The surface this binder covers on bacterial ribosomal RNA large subunit methyltransferase H is built mostly from helices, with a few loops alongside. It combines a hydrophobic patch rich in phenylalanine and methionine with charged and polar side chains. The binder is a 67-residue minibinder that meets this surface with its first and second helices.

Target sequence: MKIKLIAIGKTDEKFIEEGIDKYLKRLKHYHPFEFIVIPDIKQGGKYSPDKLKEEEGKLILQKVQEGDFLILLDEKGKMFTSGEFATFLQKKLNTVTTNLIFVIGGAFGFSGAVYSRANDKMALSKMTFTHQMIRMFFTEQLYRGFTILRGEKYHNE

Starting binder sequence: GQAERDQRELASIRSYVQMALAAIAANPDDEDFVDMLYNFARFARRWALEHFGDTPVVRDIFAGARR

Here is the predicted structure of the unmutated complex.
């Protein structure tokens, strides 16, 4: 079983990219993990918000296999403390046999098809953050979750 | 030139740090959330110092993020 994070479009800021890379390198010591970046849709600016979400949704779902457990990072999803997330993570590691997949949507959110396929929704905050910030926040929280599960001290640096 | 690119990068960093500080101010009692946002700002500060040096602009960006 592998854990995957799917995002739409390149990471815009070098400092965010380096922050994500720091946590990805640490995560490799705990569990197989893959960060998948789906390129922005060419001429996406010509699409309505609903059409863009629909097209992004098709690309997201192409990365999802039958039996994968799909969690949307959605502001209306369930919020966790770090300890609650660690417990949730352990439960998924024990029960999911294929892949555990987390998805950050594009600027307009998720299509109906993606919501229909999703098994669950999770929020990092009730506040709206940019999708760029969410990438670093999630990789940090995932790393923290593993350190809690292993009884290790969280390393800030 | 390089000075223009540096200004754009620093302006972007300032915007992200200000979003983090505003979120901390709005939710000061949520310890995990506050820690996450300070970690973000701390990483941004270290990156900025490494790539731009300890300049007045860099110090100003992070004046509200010292913890």
């Amino acid at each position: 079983m592998k854990i995957k994070l799917i995002a739409i479009g390149k990471t815009d800021e070098k400092f965010i990219e380096e922050g994500i890379d720091k946590y990805l390198k640490r995560l490799k010591h705990y569990h197989p993990f893959e960060f998948i970046v789906i390129p922005d849709i060419k001429q996406g600016g010509k699409y309505s918000p609903d059409k863009l979400k629909e097209e992004e949704g098709k690309l997201i779902l192409q990365k999802v296999q039958e039996g994968d457990f799909l969690i949307l990072l959605d502001e209306k999803g369930k919020m966790f403390t770090s300890g609650e997330f660690a417990t949730f993570l352990q439960k998924k590691l024990n029960t999911v046999t294929t892949n555990l997949i987390f998805v950050i949507g594009g600027a307009f959110g998720f299509s109906g098809a993606v919501y229909s396929r999703a098994n669950d929704k999770m929020a990092l905050s009730k506040m709206t953050f940019t999708h760029q910030m969410i990438r670093m926040f999630f990789t940090e929280q995932l790393y923290r979750g593993f350190t809690i599960l292993r009884g290790e001290k969280y390393h800030n640096e | 030139g390089q000075a223009e690119r540096d200004q754009r990068e620093l302006a972007s960093i300032r915007s992200y740090v200000q979003m983090a500080l505003a979120a901390i101010a709005a939710n000061p009692d949520d310890e995990d959330f506050v820690d996450m946002l300070y970690n973000f700002a701390r990483f941004a500060r270290r990156w900025a110092l490494e790539h731009f040096g300890d300049t007045p602009v860099v110090r100003d960006i992070f004046a509200g993020a010292r913890r």

All structures and binding changes here are computed by a model that assesses predicted interfaces, and none is measured. Each design is made from, and compared with, the baseline, meaning the best variant so far.

Does changing the binder's Ser12 to Arg and His51 to Lys bring about stronger binding than that of the starting design?

Prediction: Yes, stronger binding results. In the first helix, Ser12 hydrogen bonds to the target's Glu13, whereas the longer, positive arginine lies against that glutamate and forms a salt bridge. Position 51, in the second helix, has no lasting target contact with either side chain. The charge pair is a plausible explanation, though the mutations are not tested separately. Both enter the baseline.

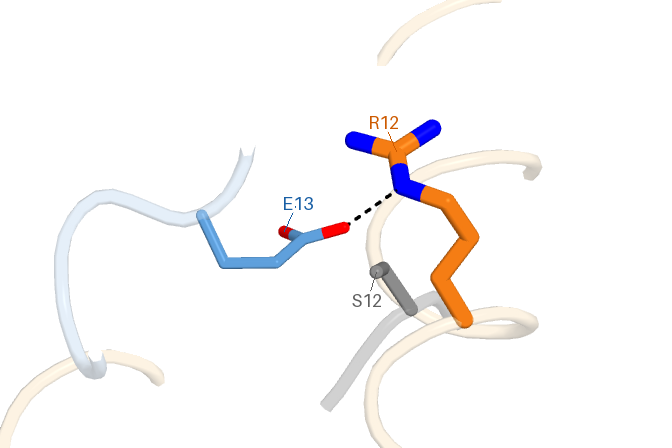
Ser12 to Arg beside the target's Glu13, with the old side chain gray, the new one orange and the target blue. In every panel, a dashed line is a polar contact in that particular model; only those that persist from model to model count as bonds in the text.

Do Phe43 to Val and Glu50 to Arg, both in the binder's second helix, weaken its interaction with the target?

Prediction: No, the interaction tightens. Phe43 rests against the target's Glu18, Gly19, Lys22 and Met136, a partly charged setting, while the smaller valine meets only the hydrophobic Phe15 and Met136. Glu50 has no regular partner, but Arg50 forms a salt bridge with the target's Glu18. The binder's Asn39 also picks up the target's Tyr23 and Asn156. Better matching of size, charge or both may account for the gain, and both mutations are kept.

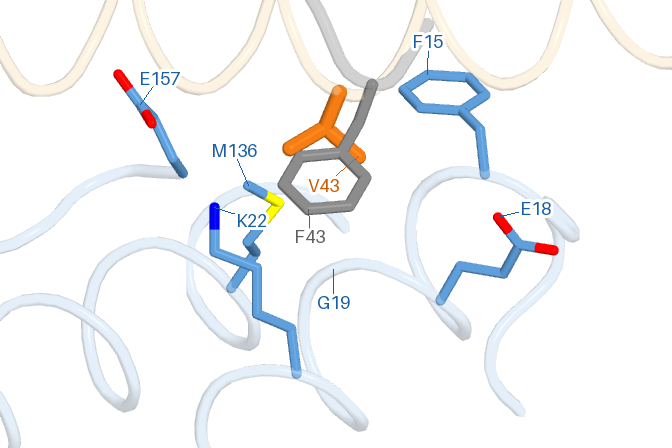
Phe43 to Val among the target's Phe15, Glu18, Gly19, Lys22 and Met136.

Relative to the baseline, would Asp32 to Pro and Asp35 to Asn, early in the binder's second helix, be expected to raise or lower binding?

Prediction: Neither; binding likely stays about the same. Proline gives up Asp32's hydrogen bond to the target's Ser82 and its salt bridge with Arg144. Asn35 loses the aspartate's faint contact with the target's Arg144 and Asn156. These polar links seem to contribute little, perhaps because water competes for them. The baseline stands.

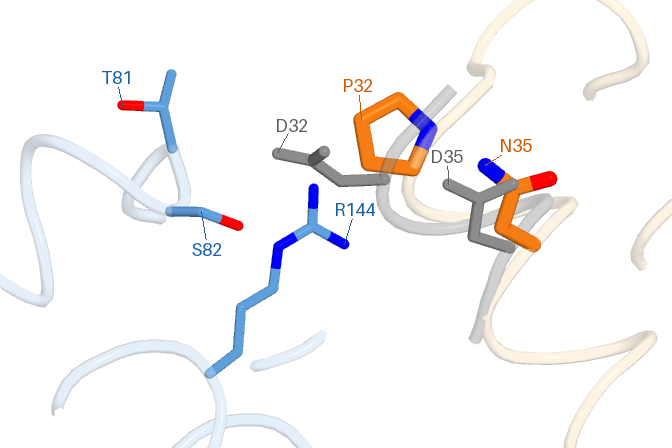
Asp32 to Pro and Asp35 to Asn near the target's Thr81, Ser82 and Arg144.

What is the expected binding outcome of changing the binder's Ala23 to Gly and Trp47 to Tyr?

Prediction: Probably improved binding. In the second helix, Tyr47 keeps tryptophan's contacts with the target's Lys14 and Phe15 and adds Glu18. A smaller ring with a polar tip may suit this mixed patch. In the first helix, Ala23 touches the target's Met127 and Phe129, while glycine only grazes Met127. Other contacts shift too, with the binder's Asn39 moving a hydrogen bond from the target's Tyr23 to Tyr154. Neither mutation can take sole credit, and both are carried forward.

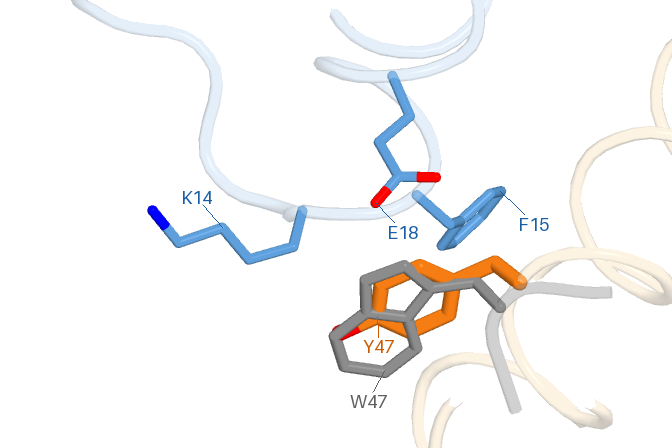
Trp47 to Tyr with the target's Lys14, Phe15 and Glu18.

Is this binder improved by Met36 to Arg and Phe40 to Asn in its second helix?

Prediction: It appears not; binding worsens greatly. Phe40 nestles among the target's Phe15, Met133, Met136 and Phe137, and asparagine retains only Phe137. Arg36 keeps methionine's contacts with the target's Phe137 and Gln141 and gains a salt bridge to Glu140, but it also approaches the positive Arg144. Replacing a ring in the hydrophobic patch with a small polar group is a likely cause, although the arginine may share the blame. Both mutations are dropped.

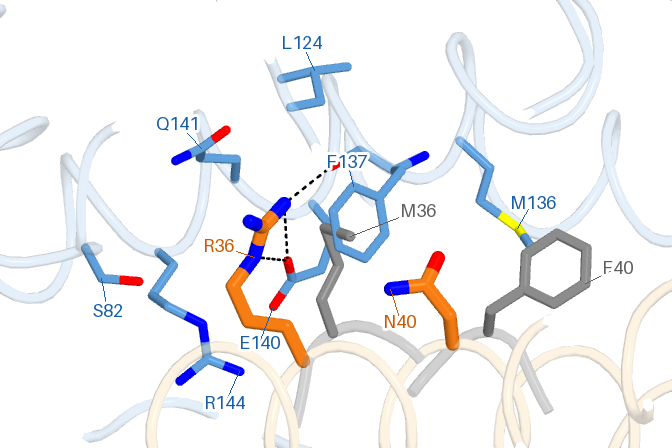
Met36 to Arg and Phe40 to Asn facing the target's Met136, Phe137, Glu140, Gln141 and Arg144.

Does changing the binder's Tyr16 to Leu and Arg46 to His give stronger binding than the baseline's?

Prediction: No; binding roughly matches the baseline, which stays. In the first helix, leucine preserves tyrosine's contacts with the target's Glu13, Phe15 and Met133 but loses Ile16, suggesting that an aromatic ring is optional here. In the second helix, Arg46 touches the target's Glu157 and sits near the like-charged Lys22, while histidine engages neither.

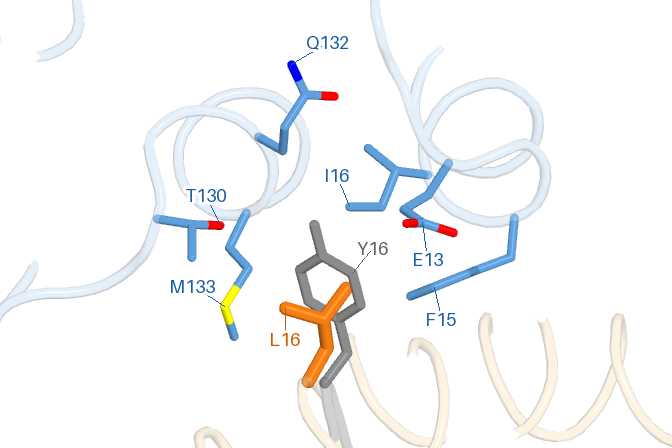
Tyr16 to Leu beside the target's Glu13, Phe15, Ile16 and Met133.

Do Asn39 to His and Val43 to Met, a turn apart in the binder's second helix, weaken the interaction?

Prediction: Yes, they weaken it sharply. Asn39 hydrogen bonds to the target's Glu140 and Tyr154, and Val43 leans on its Met136. Afterward, His39 lies against the target's Phe15, in another part of the site, and Met43 finds no stable partner. The binder sits differently, possibly because these larger side chains cannot both fit the original arrangement. The design is set aside.

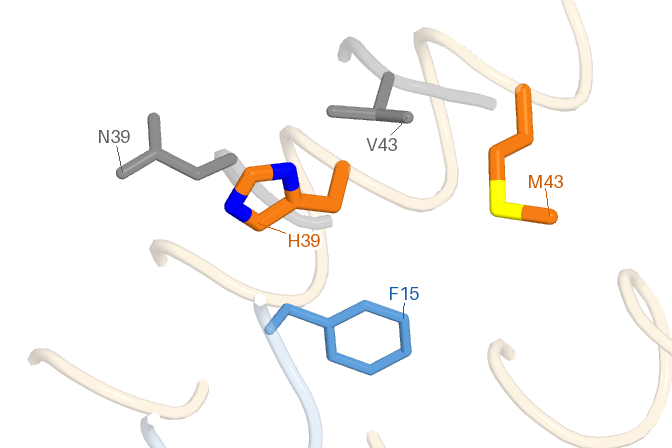
Asn39 to His and Val43 to Met with the target's Phe15, the old binder overlaid on the new pose.

Compared with the baseline, would changing the binder's Asn27 to His and Arg50 to Tyr raise or lower binding?

Prediction: Neither, most likely. In the loop between the helices, Asn27 just brushes the target's Met127, while histidine rests on Lys126. Tyr50 loses the salt bridge to the target's Glu18, and a new one appears between the binder's Asp30 and the target's Lys126. The loss and gains may cancel, or each may matter little. Neither mutation is kept.

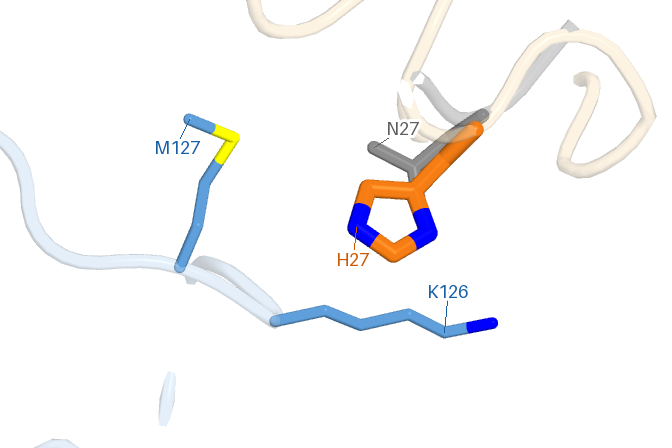
Asn27 to His near the target's Lys126 and Met127.

What binding outcome is expected from Phe33 to Leu and Val43 to His in the binder's second helix?

Prediction: Probably unchanged binding. Leu33 holds on to the target's Met127 and Phe129 but lets go of Ser125. His43 keeps valine's contact with the target's Met136, reaches Phe15, Glu18 and Gly19, and hydrogen bonds to the backbone there. Meanwhile the binder's Asn39 loses the target's Tyr154, which may offset those gains. Position 43 can evidently hold something larger than valine, but the baseline remains.

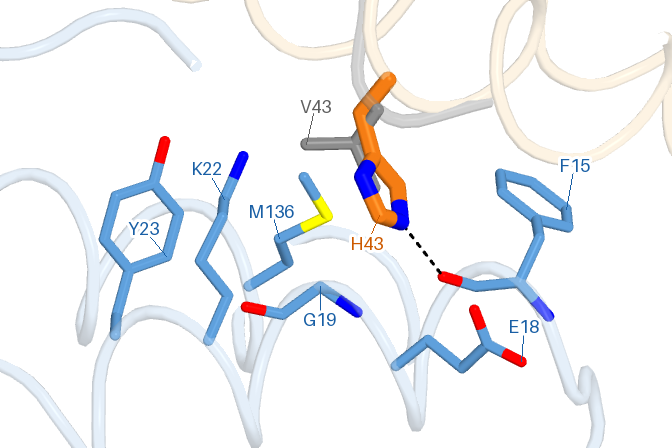
Val43 to His among the target's Phe15, Glu18, Gly19 and Met136.

Is the binder improved by pairing Phe33 to Leu with Asn39 to Asp?

Prediction: It appears not; little changes. Leucine again loses the target's Ser125. Asp39 retains the hydrogen bond to the target's Tyr154 and forms a salt bridge with Arg144, but the former bond to Glu140 becomes an encounter between negative charges. With opposite target charges so close together, attraction and repulsion may balance. Neither mutation is adopted.

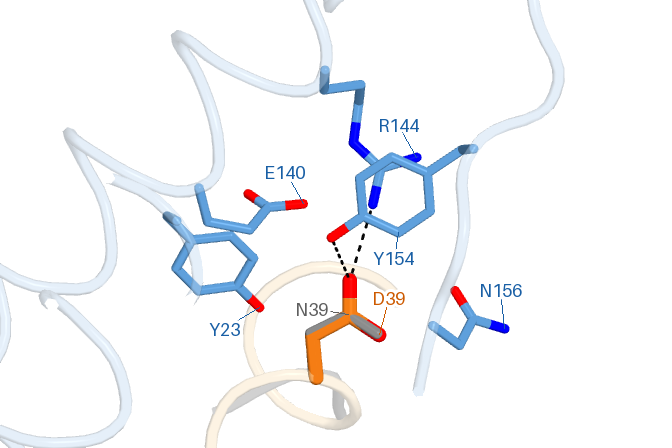
Asn39 to Asp with the target's Glu140, Arg144 and Tyr154.

Does changing the binder's Ile13 to Leu and Arg46 to Gln bring about stronger binding than that of the baseline?

Prediction: No; binding is about equal. At position 13 in the first helix, either hydrophobic side chain meets the target's Phe15. Gln46 removes the positive charge near the target's Lys22, but only skims that residue, Asn156 and Glu157. Relieving the apparent repulsion brings no evident benefit, and the baseline holds.

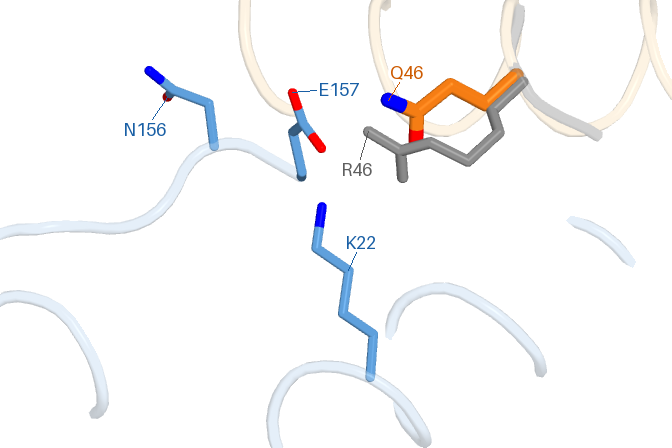
Arg46 to Gln near the target's Lys22, Asn156 and Glu157.

Does changing the binder's Asp35 to Glu and Met36 to Ile weaken its interaction with the target?

Prediction: No, the interaction is essentially unaffected. Asp35 scarcely reaches the target's Arg144, whereas the longer glutamate lies against it and hydrogen bonds to Asn156. Ile36 keeps the target's Phe137 and Gln141 and adds Glu140 and Arg144. Contacts fall away at the binder's Phe33, Asn39 and Arg42, however, so the packing may simply be redistributed. The baseline is retained.

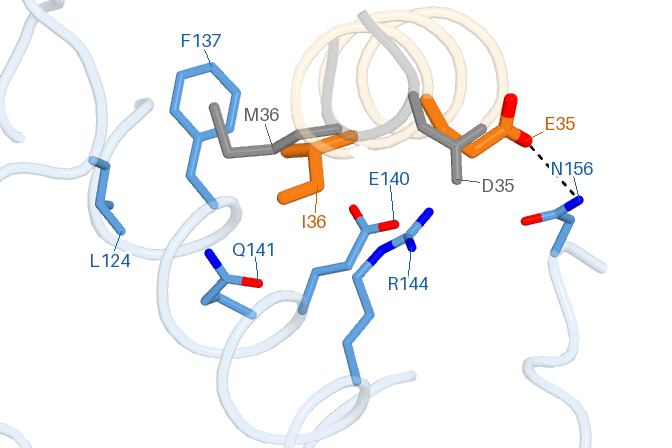
Met36 to Ile and Asp35 to Glu facing the target's Phe137, Glu140, Gln141, Arg144 and Asn156.

Relative to the baseline, would changing the binder's Phe33 to Ile and Arg46 to His be expected to raise or lower binding?

Prediction: Neither; it would likely leave binding unchanged. Ile33 touches the target's Ser125 but no longer Met127 or Phe129, and His46 again withdraws from the target's Lys22 and Glu157. The contacts do not explain why the lost packing costs so little. Neither mutation goes forward.

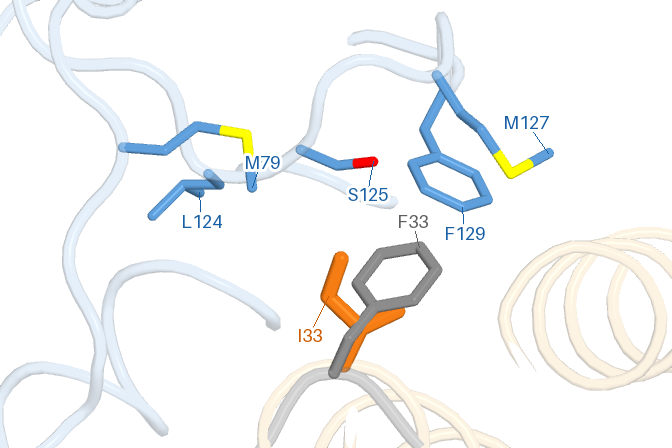
Phe33 to Ile beside the target's Ser125, Met127 and Phe129.

What is the expected binding outcome of changing the binder's Arg12 to Asn and Arg50 to Lys?

Prediction: Probably much the same binding. Asn12 stays against the target's Glu13, with a hydrogen bond in place of the salt bridge, and Lys50 preserves the charge pair with the target's Glu18. A neutral polar group thus seems sufficient at position 12, which cautions against crediting the first design's gain to charge alone. The baseline keeps its arginines.

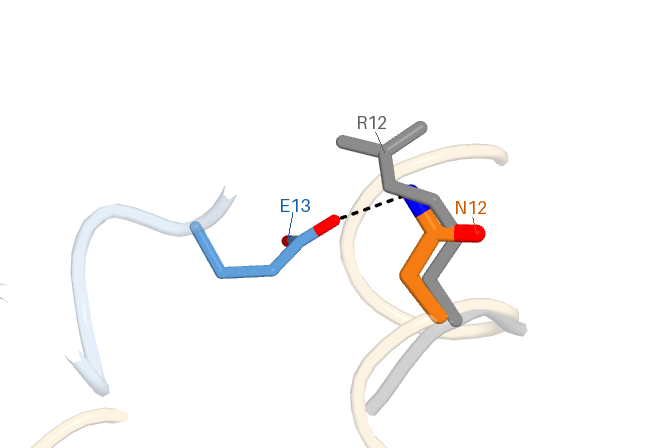
Arg12 to Asn next to the target's Glu13.

Is this binder improved by Asp35 to Tyr and Asn39 to Arg?

Prediction: It appears not; binding stays level. Tyr35 lacks even aspartate's slight touch on the target's Arg144. Arg39 trades hydrogen bonds to the target's Glu140 and Tyr154 for packing against both and a salt bridge with Glu140, while nearing the positive Arg144. This mirrors the aspartate at position 39, since either charge finds both a partner and a likely source of repulsion. The baseline stands.

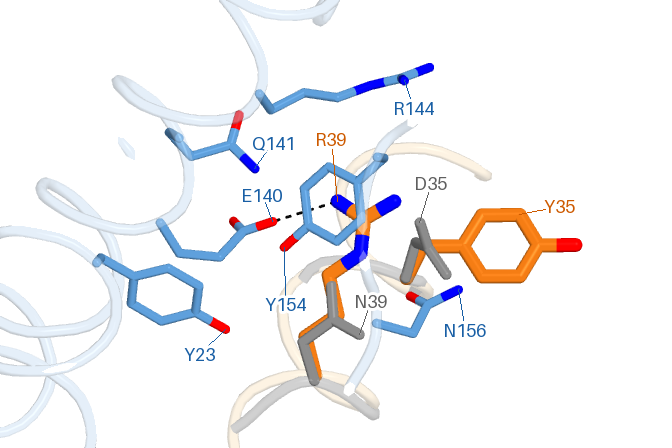
Asn39 to Arg and Asp35 to Tyr near the target's Glu140, Arg144 and Tyr154.

Do Leu37 to Trp and Asn39 to Ala, in the binder's second helix, produce stronger binding than the baseline's?

Prediction: No, binding weakens. Trp37 keeps leucine's contacts with the target's Phe129 and Phe137 and adds Met133. Ala39 touches the target's Glu140, but its methyl group cannot hydrogen bond to that residue or to Tyr154. Lost polar contacts, crowding by tryptophan or both could be responsible. The mutations are discarded.

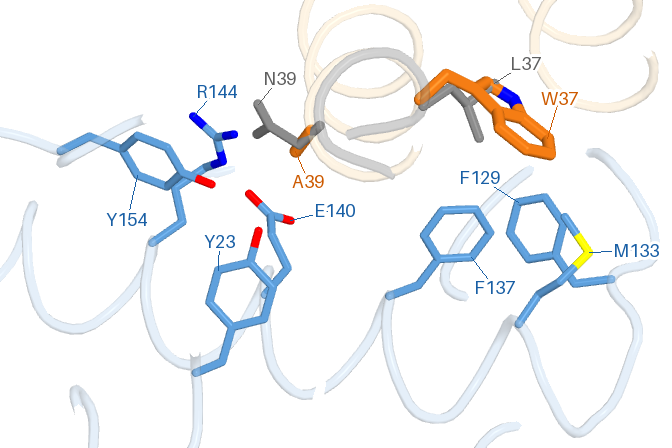
Asn39 to Ala and Leu37 to Trp with the target's Phe129, Met133, Phe137, Glu140 and Tyr154.

Does changing the binder's Tyr16 to Met and Phe40 to Glu weaken the interaction?

Prediction: Yes, it weakens severely. In the baseline, these aromatic residues together cover the target's Phe15, Ile16, Met133, Met136 and Phe137. The mutated binder cannot be placed reliably, so its contacts are unknown. Burying a negative charge at position 40 is a plausible cause, given that position 16 tolerates leucine, but the effects are not separated. The baseline is unchanged.

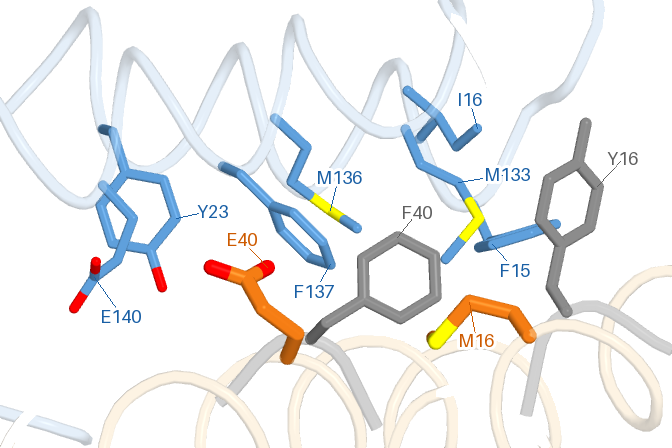
Phe40 to Glu and Tyr16 to Met with the target's Phe15, Ile16, Met133, Met136 and Phe137.

The best design in the series carries Ser12 to Arg, Ala23 to Gly, Phe43 to Val, Trp47 to Tyr, Glu50 to Arg and His51 to Lys. It is predicted to bind far better than the starting design, and its interface is modelled with confidence.

Final binder sequence: GQAERDQRELARIRSYVQMALAGIAANPDDEDFVDMLYNFARVARRYALRKFGDTPVVRDIFAGARR

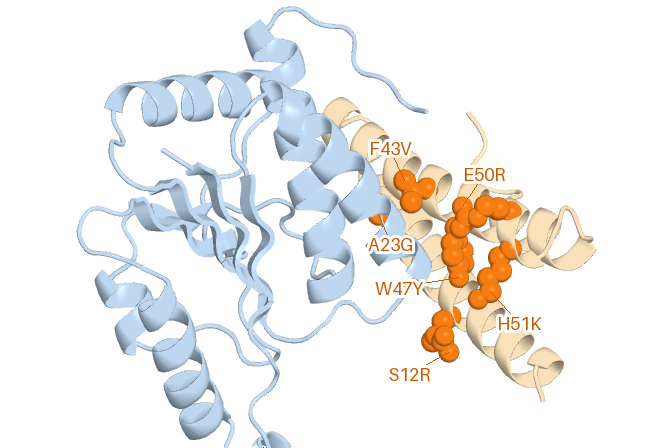
The final complex, with the target pale blue, the binder pale orange and side chains that differ from the start as orange spheres.

The predictions favor a binder that covers the target's Phe15, Phe129, Met133, Met136 and Phe137 with hydrophobic side chains. The binder's Phe40 sits at the center, supported by Ile13, Tyr16, Met19, Phe33, Met36 and Leu37. Hydrophobic swaps are tolerated at binder positions 13, 16, 33 and 36. Valine at 43 and tyrosine at 47 each belong to an improved design, and histidine is also accepted at 43.

Around that center, the predictions favor a polar side chain at binder position 39, facing the target's Glu140 and Tyr154, where neither charge shows an advantage over asparagine. Arginine or asparagine at binder position 12 suits the target's Glu13. Arginine or lysine at 50 pairs with the target's Glu18, though that bridge appears dispensable, and binder positions 32, 35 and 46 seem permissive.

The changes to avoid are known only as pairs. Both designs with a polar or charged residue at binder position 40 are predicted to bind far worse, as is histidine at 39 with methionine at 43. Alanine at 39 with tryptophan at 37 carries a smaller but clear predicted cost.